Mutations in a minibinder designed against a DUF83 domain-containing protein

The target was a DUF83 domain-containing protein from Thermoplasmatales.

Target sequence: MKNRSDYRGTDISYVCICQRRAWLSLHEIYITDGTEYVKLGIYANNSERNYGYSQVTIGRNKIDYVQFTKEGKCIVHEFKRGRRLIEADKFQIAHYMNIANLHGYLLDHGEIHLLGSKKIFRVNFPLENEDELNEKYKMLDMLKDTDIPKAKRCHFCFSGCSYVEFCWGVT

Starting binder sequence: DRRERKEKFQELSLKVLIEFFKQIRKYRRDNGGSNDVDYFKNLLNRLVDKYKRKLGDDPSFYKNFRRIFKRFIKRYV

Backbone model:
């Protein structure tokens, strides 16, 4: 069963935030374009020290940056605009590390880069949150087979959700 | 009343959104993955017109889809 590689990192991220937003992502309803600013220039300038590749595609997933050590081990990088680490960020990178490992990469660790605060958070491999990640996959399995869930108000609705007008209207 | 109209507007907006992406995916399957911007513009306009008669001319109905369409076209054009 290959349900894990069929889910995108954004599906995992959204299921942590809002079931409706995750449902829209699962059904390929996309109106976000915020990723292009995250990776400009930061790791292109580091290529002379360690080889790295931007926008690495594995199945339906696109990993922001993958760096290889001299020993051939893979470091997965995820870049976020915010200042604080949130649950969705932890599970999104865990998903990328999981699928990279299943694709045959020898994982070293993961790094979440918070561009707003210039903080870097290390994510260990083997994954310390594997059981919780598996519960996220189960939630996505259930959402995939249902009608669109009802909107539920959350902090994200008015602080960044691209679908706010479809849930709460235009004021 | 106003609350019921707002809820129906949101429901119809979601129906248009879902049907639009469903038909885009079908078009791409049937046409080798091709994107036809004029066809997609016309499709969205037809879907919006189909449902607006149930709710009247509400600028919010069109505004929801202009932003989505701009981002969709920017991504694929």
């Amino acid at each position: 069963m290959k349900n894990r590689s069929d889910y995108r990192g954004t599906d995992i991220s959204y299921v942590c935030i809002c079931q409706r937003r995750a449902w829209l992502s699962l059904h390929e309803i996309y109106i976000t374009d915020g990723t292009e600013y995250v990776k400009l220039g930061i790791y292109a300038n580091n290529s002379e020290r360690n080889y790295g590749y931007s926008q690495v595609t594995i199945g339906r997933n696109k990993i922001d940056y993958v760096q290889f050590t001299k020993e051939g081990k893979c470091i997965v990088h995820e870049f976020k605009r915010g200042r604080r680490l949130i649950e969705a960020d932890k599970f999104q990178i865990a998903h990328y590390m999981n699928i990279a490992n299943l694709h045959g990469y020898l994982l070293d660790h993961g790094e979440i880069h918070l561009l707003g605060s210039k903080k870097i958070f290390r994510v260990n491999f083997p994954l310390e949150n594997e059981d919780e990640l598996n519960e996220k996959y189960k939630m996505l399995d259930m959402l995939k087979d249902t009608d669109i869930p009802k909107a539920k108000r959350c902090h994200f609705c008015f602080s960044g959700c691209s679908y706010v007008e479809f849930c709460w209207g235009v004021t | 009343d106003r609350r019921e109209r707002k809820e129906k507007f949101q429901e119809l907006s979601l129906k248009v959104l879902i049907e639009f992406f469903k038909q885009i995916r079908k078009y791409r399957r049937d046409n080798g993955g091709s994107n036809d911007v004029d066809y997609f513009k016309n499709l969205l306009n037809r879907l919006v017109d189909k449902y607006k008669r149930k709710l009247g001319d509400d600028p919010s109905f069109y505004k929801n889809f202009r932003r989505i369409f701009k981002r969709f076209i920017k991504r694929y054009v």

All structures and outcomes described here came from computational prediction, and none was measured in a laboratory.

The first variant changed lysine 15 to arginine in helix 1 of the binder, and predicted binding was essentially unchanged. Neither side chain made a steady contact with the target, and the exchange preserved the positive charge. The starting design remained the incumbent, meaning the best design so far and the basis for the next variant.

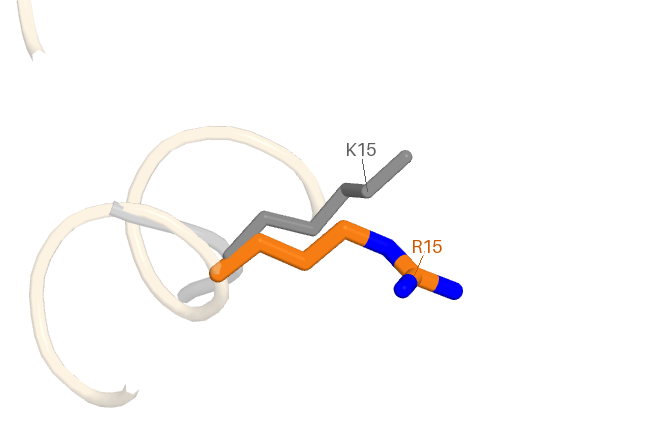
Lysine 15 to arginine, with the old side chain in gray and the new in orange; target residues, blue elsewhere, are too distant to be drawn. Here and below, any dashes link polar atoms that lie close in one sampled model; only those that persist from model to model count as bonds in the text.

Mutating phenylalanine 21 to glutamine, also in helix 1, weakened the modelled interaction. Phe21 had rested against target Ile29, whereas the variant could not be placed on the target with confidence. A polar amide was probably a poor substitute for an aromatic ring beside this hydrophobic residue, and Phe21 was kept.

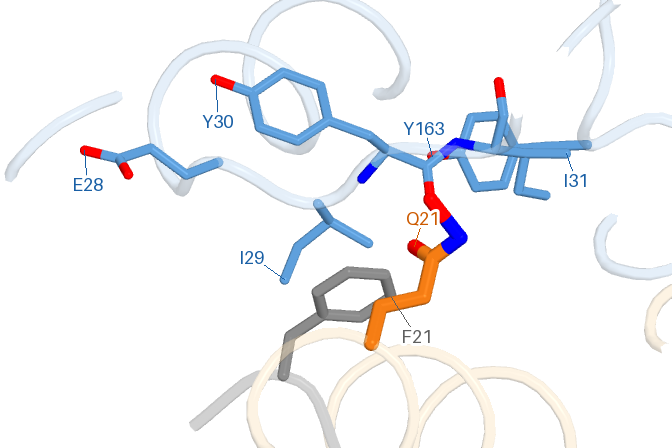
Phenylalanine 21 to glutamine, with target Glu28, Ile29, Tyr30, Ile31 and Tyr163.

Changing leucine 14 to isoleucine in helix 1 left the prediction level with the incumbent. Leu14 had touched target Ile148 and Phe166, while isoleucine, which branches closer to the backbone, reached only Ile148. New contacts between binder Gln10 and target Cys167 may have offset the loss. The mutation was not retained.

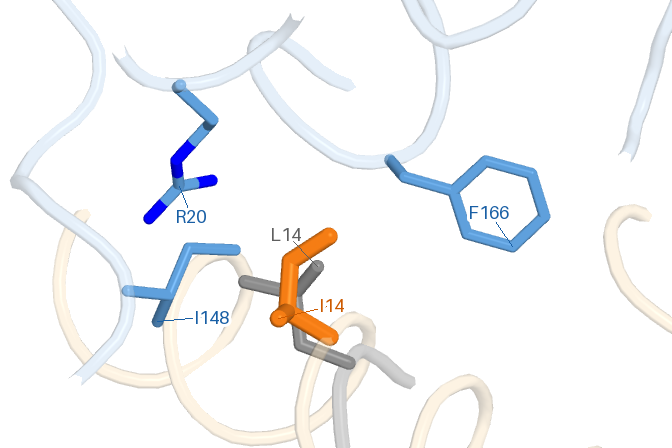
Leucine 14 to isoleucine, with target Arg20, Ile148 and Phe166.

A variant combining leucine 17 to phenylalanine in helix 1 with phenylalanine 65 to glutamate in helix 3 was predicted to bind worse and was discarded. Leu17 had lain against target Ile29, Tyr163 and Phe166, and binder Phe65 had also met Phe166. No reliable binding arrangement emerged afterwards. A charge beside that nonpolar patch could have been costly, but the two effects were not separated.

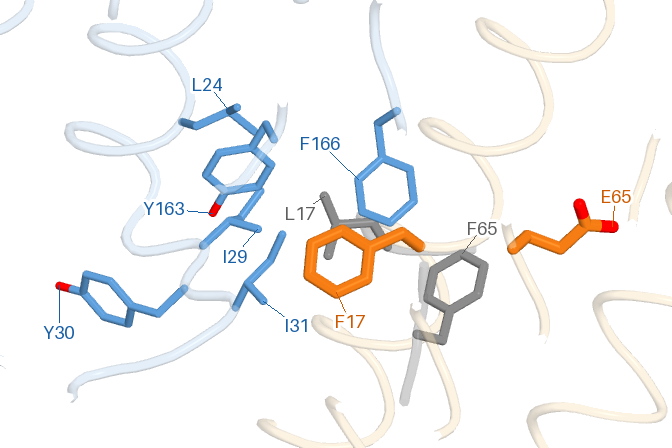
Leucine 17 to phenylalanine and phenylalanine 65 to glutamate, with target residues including Ile29, Tyr163 and Phe166.

With glutamine 10 to asparagine and leucine 14 to methionine, both in helix 1, the design was predicted to bind better. Gln10 had leaned on target Trp168. The shorter Asn10 kept that contact, touched target Cys167 and hydrogen-bonded to the backbone of Cys167 and Gly169. Met14 retained target Ile148 and Phe166 and added Leu24, suggesting that its flexible chain fitted this hydrophobic surface well. Binder Arg71 also gained a salt bridge with target Glu165. Neither mutation could be credited alone, and both entered the new incumbent.

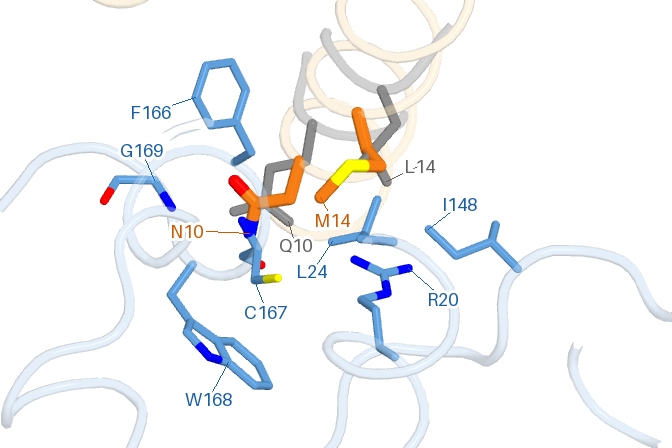
Glutamine 10 to asparagine and leucine 14 to methionine, with target residues including Leu24, Ile148, Phe166, Cys167, Trp168 and Gly169.

Tyrosine 62 to leucine and lysine 63 to glutamate, made together in helix 3, had no appreciable effect on predicted binding. Neither position engaged the target steadily before or after, which probably explained why even a charge reversal was tolerated. The incumbent stood.

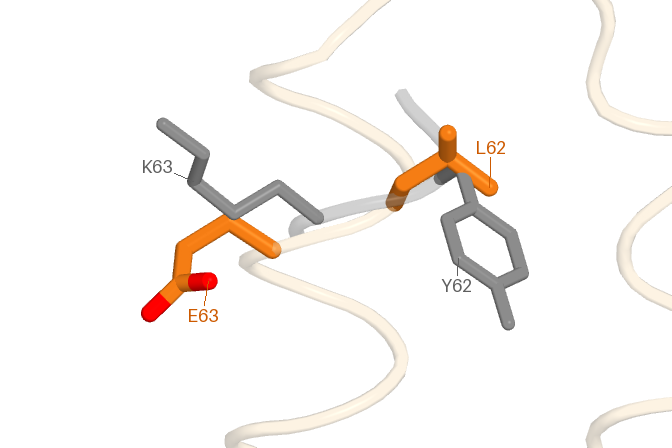
Tyrosine 62 to leucine and lysine 63 to glutamate, with no target residue near enough to draw.

The modelled interaction was about as strong after mutation of isoleucine 18 to valine in helix 1. Ile18 had contacted target Trp23, and the smaller, still hydrophobic valine met both Trp23 and Ile29. The added contact brought no evident advantage, so Ile18 stayed.

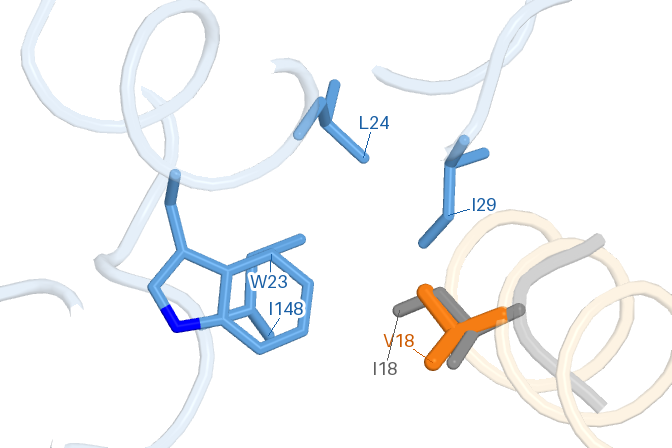
Isoleucine 18 to valine, with target Trp23, Leu24, Ile29 and Ile148.

Pairing asparagine 64 to lysine with tyrosine 76 to asparagine in helix 3 gave much the same prediction as the incumbent, and neither was adopted. Position 64 went from no steady contact to grazing target Val170. Tyr76 had packed against target Tyr30 and Ile31 and hydrogen-bonded to the backbone from Tyr30 to Thr32, all of which Asn76 gave up. The contacts did not explain why this cost so little.

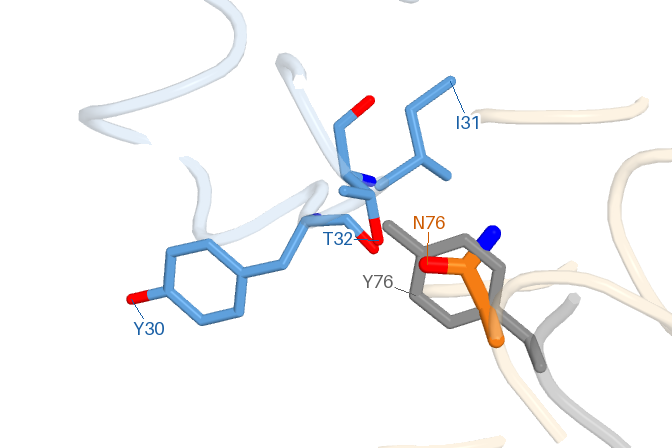
Tyrosine 76 to asparagine, with target Tyr30, Ile31 and Thr32.

Leucine 17 to arginine in helix 1, together with arginine 75 to threonine in helix 3, made predicted binding far weaker. Leu17 had sat among target Ile29, Tyr163 and Phe166, whereas Arg75 had only brushed target Asp33. The variant had no dependable placement and was dropped. Burying a charge at position 17 was a plausible cause, although it was not tested alone.

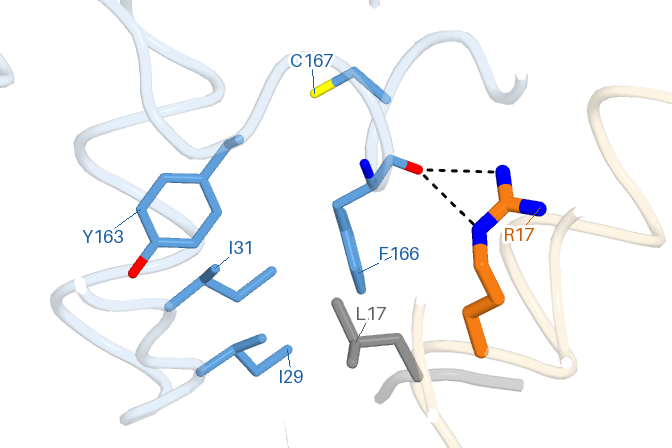
Leucine 17 to arginine, with target Ile29, Ile31, Tyr163, Phe166 and Cys167.

The variant carrying asparagine 10 to aspartate and phenylalanine 21 to aspartate in helix 1 came out far behind in the prediction. In the incumbent, which was kept, Asn10 bonded to the backbone of target Cys167 and Gly169, and Phe21 covered target Ile29, Tyr30 and Ile31. The mutated complex was too uncertain to interpret. A charged aspartate side chain can neither donate hydrogen bonds nor replace a nonpolar ring, so either mutation might have contributed.

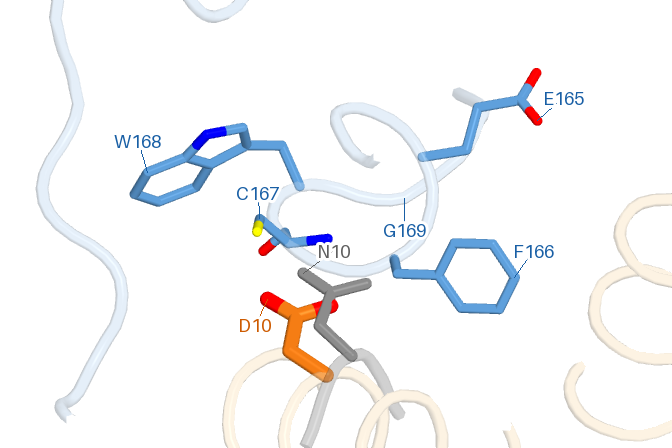
Asparagine 10 to aspartate, with target Glu165 through Gly169.

Mutation of leucine 55 to alanine in helix 2 made little difference to the modelled interaction and was not carried forward. Neither residue had a lasting contact with the target, consistent with a position outside the interface.

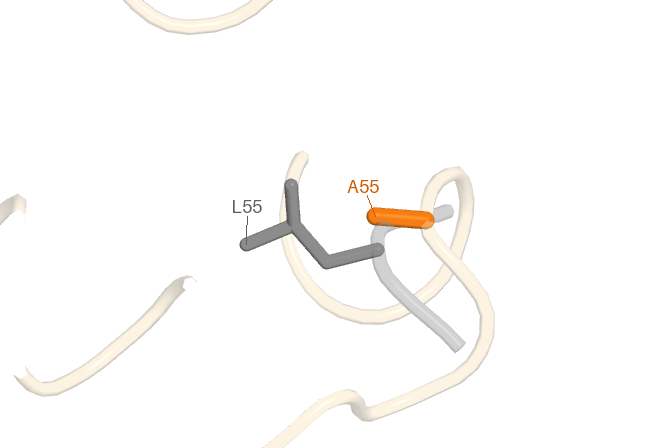
Leucine 55 to alanine, with no target residue close enough to show.

When the mutation was phenylalanine 21 to tryptophan in helix 1, the design was predicted to bind about equally well. Trp21 still packed against target Ile29 and Tyr30, lost Ile31 and added a hydrogen bond to the Tyr30 backbone. Set beside the glutamine result, this suggested that the site favored a large aromatic side chain. The incumbent kept Phe21.

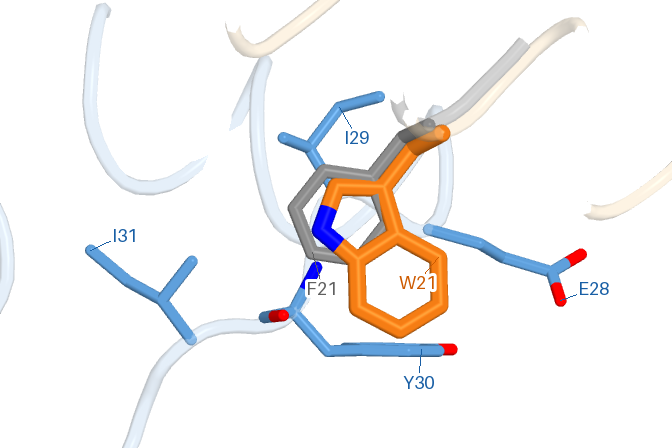
Phenylalanine 21 to tryptophan, with target Glu28, Ile29, Tyr30 and Ile31.

Changing leucine 17 to tryptophan in helix 1 strengthened the modelled interaction. Leu17 had touched target Ile29, Tyr163 and Phe166, yet Trp17 met only Phe166. Elsewhere, binder Glu11 gained a salt bridge with target Arg20, packing against Lys150 and a hydrogen bond to the Ala151 backbone, while binder Asn10 lost its hold on target Cys167. The benefit may have come from aromatic packing or from the bulky ring subtly reseating the helix. This variant became the incumbent.

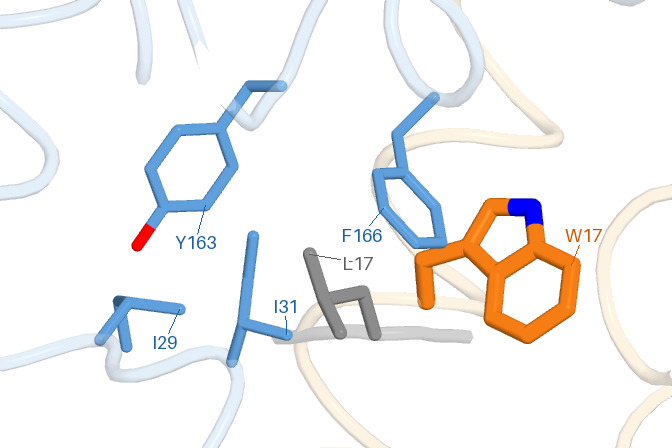
Leucine 17 to tryptophan, with target Ile29, Ile31, Tyr163 and Phe166.

After glutamate 11 to alanine and phenylalanine 21 to arginine in helix 1, predicted binding was far weaker, and both were rejected. No trustworthy complex was obtained. Alanine could not supply the salt bridge from Glu11 to target Arg20, and arginine put a charge where Phe21 had contacted target Ile29, Ile31 and Phe166. Either change could have accounted for the decline.

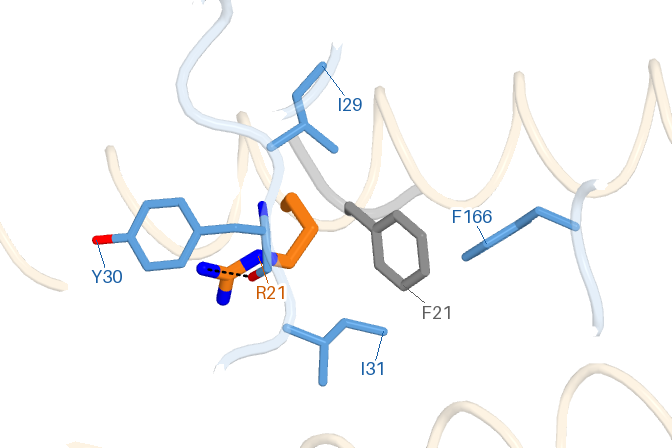
Phenylalanine 21 to arginine, with target Ile29, Tyr30, Ile31 and Phe166.

Arginine 28 to methionine in helix 1, combined with asparagine 64 to arginine in helix 3, came out behind in the prediction. Arg28 had skimmed target Ile31, Thr32 and Asp33, whereas Met28 had no steady partner. Position 64 traded a marginal contact with target Val170 for equally marginal ones with Trp168 and Gly169, and binder Asn10 stopped packing against Trp168. These small changes offered no clear explanation, and the incumbent was unchanged.

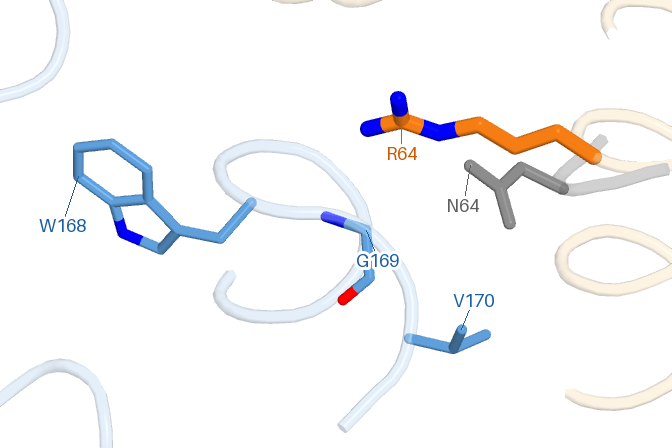
Asparagine 64 to arginine, with target Trp168, Gly169 and Val170.

With arginine 67 to histidine in helix 3, predicted binding stayed about the same. Both residues lay against target Val170, but only arginine hydrogen-bonded to the backbone of target Thr171. That bond was perhaps dispensable, or balanced by a new salt bridge from binder Arg25 to target Glu28. Arg67 was retained.

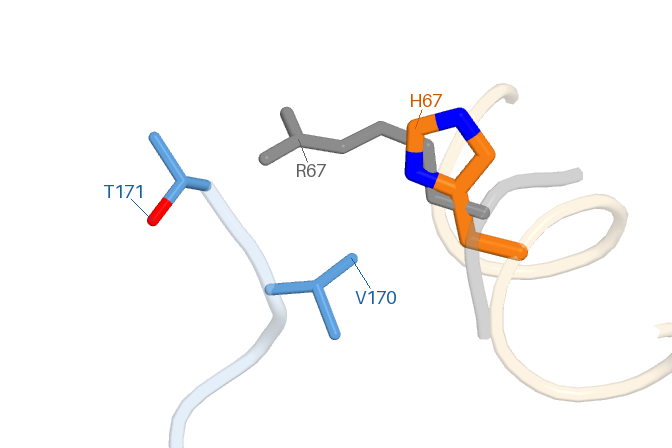
Arginine 67 to histidine, with target Val170 and Thr171.

A variant with phenylalanine 21 to valine in helix 1 and arginine 71 to histidine in helix 3 was predicted to bind far worse and was set aside. Of target Ile29, Ile31 and Phe166, which Phe21 had spanned, valine reached only Ile29. His71 lost the salt bridge that Arg71 had made with target Glu165 and merely grazed Thr32 and Asp33. The binder also shifted on the target, possibly because valine was too small to anchor it.

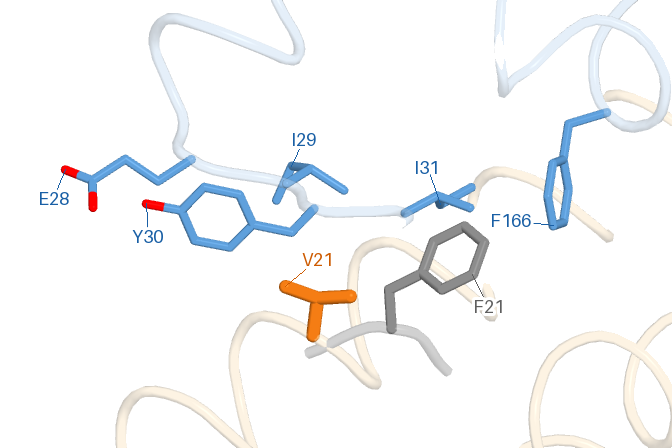
Phenylalanine 21 to valine, with target Glu28, Ile29, Tyr30, Ile31 and Phe166.

Serine 13 to alanine in helix 1, combined with arginine 71 to histidine in helix 3, came out ahead in the prediction, and both were kept. Neither Ser13 nor Ala13 contacted the target steadily, although alanine generally favors a helix. His71 stayed against target Glu165, with a hydrogen bond replacing the salt bridge, and binder Lys6 gained contacts with target Val170 and Thr171. Neither mutation was isolated, but the result suggested that Val21 had been the main liability in the preceding variant.

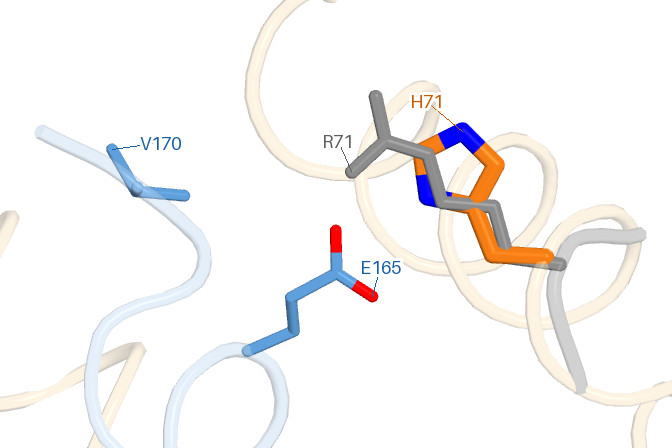
Arginine 71 to histidine, with target Glu165 and Val170.

This variant was the best overall and was predicted to bind far better than the starting design. It carried glutamine 10 to asparagine, serine 13 to alanine, leucine 14 to methionine, leucine 17 to tryptophan and arginine 71 to histidine.

Final binder sequence: DRRERKEKFNELAMKVWIEFFKQIRKYRRDNGGSNDVDYFKNLLNRLVDKYKRKLGDDPSFYKNFRRIFKHFIKRYV

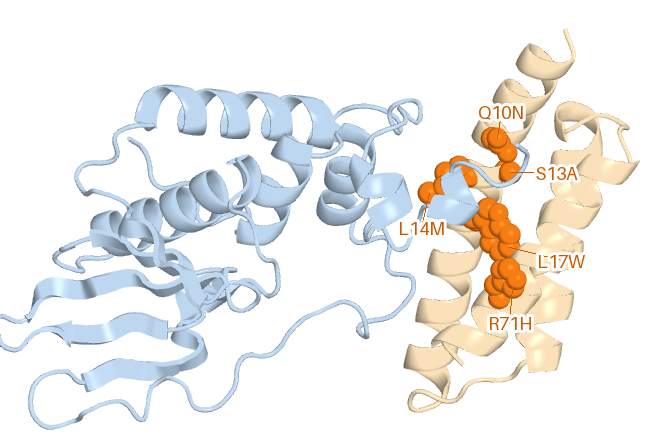
The final complex, with the target in pale blue, the binder in pale orange and side chains differing from the start as orange spheres.

Overall, the predictions favored a hydrophobic face on binder helix 1, set against target Trp23, Leu24, Ile29, Ile31, Ile148, Tyr163 and Phe166. On that face they favored phenylalanine or tryptophan at position 21, tryptophan at 17, isoleucine or valine at 18, and a nonpolar chain at 14, where methionine advanced together with Asn10. Polar binder residues bordered it in the best design: Asn10 bonded to the backbone of target Val170, Glu11 paired with target Arg20, and His71 bonded to target Glu165. Binder positions 15, 55, 62 and 63 tolerated the changes tried. The predictions disfavored glutamine at 21 and, on the less direct evidence of paired mutations, a small side chain at 21 or a charge at 17, 21 or 65.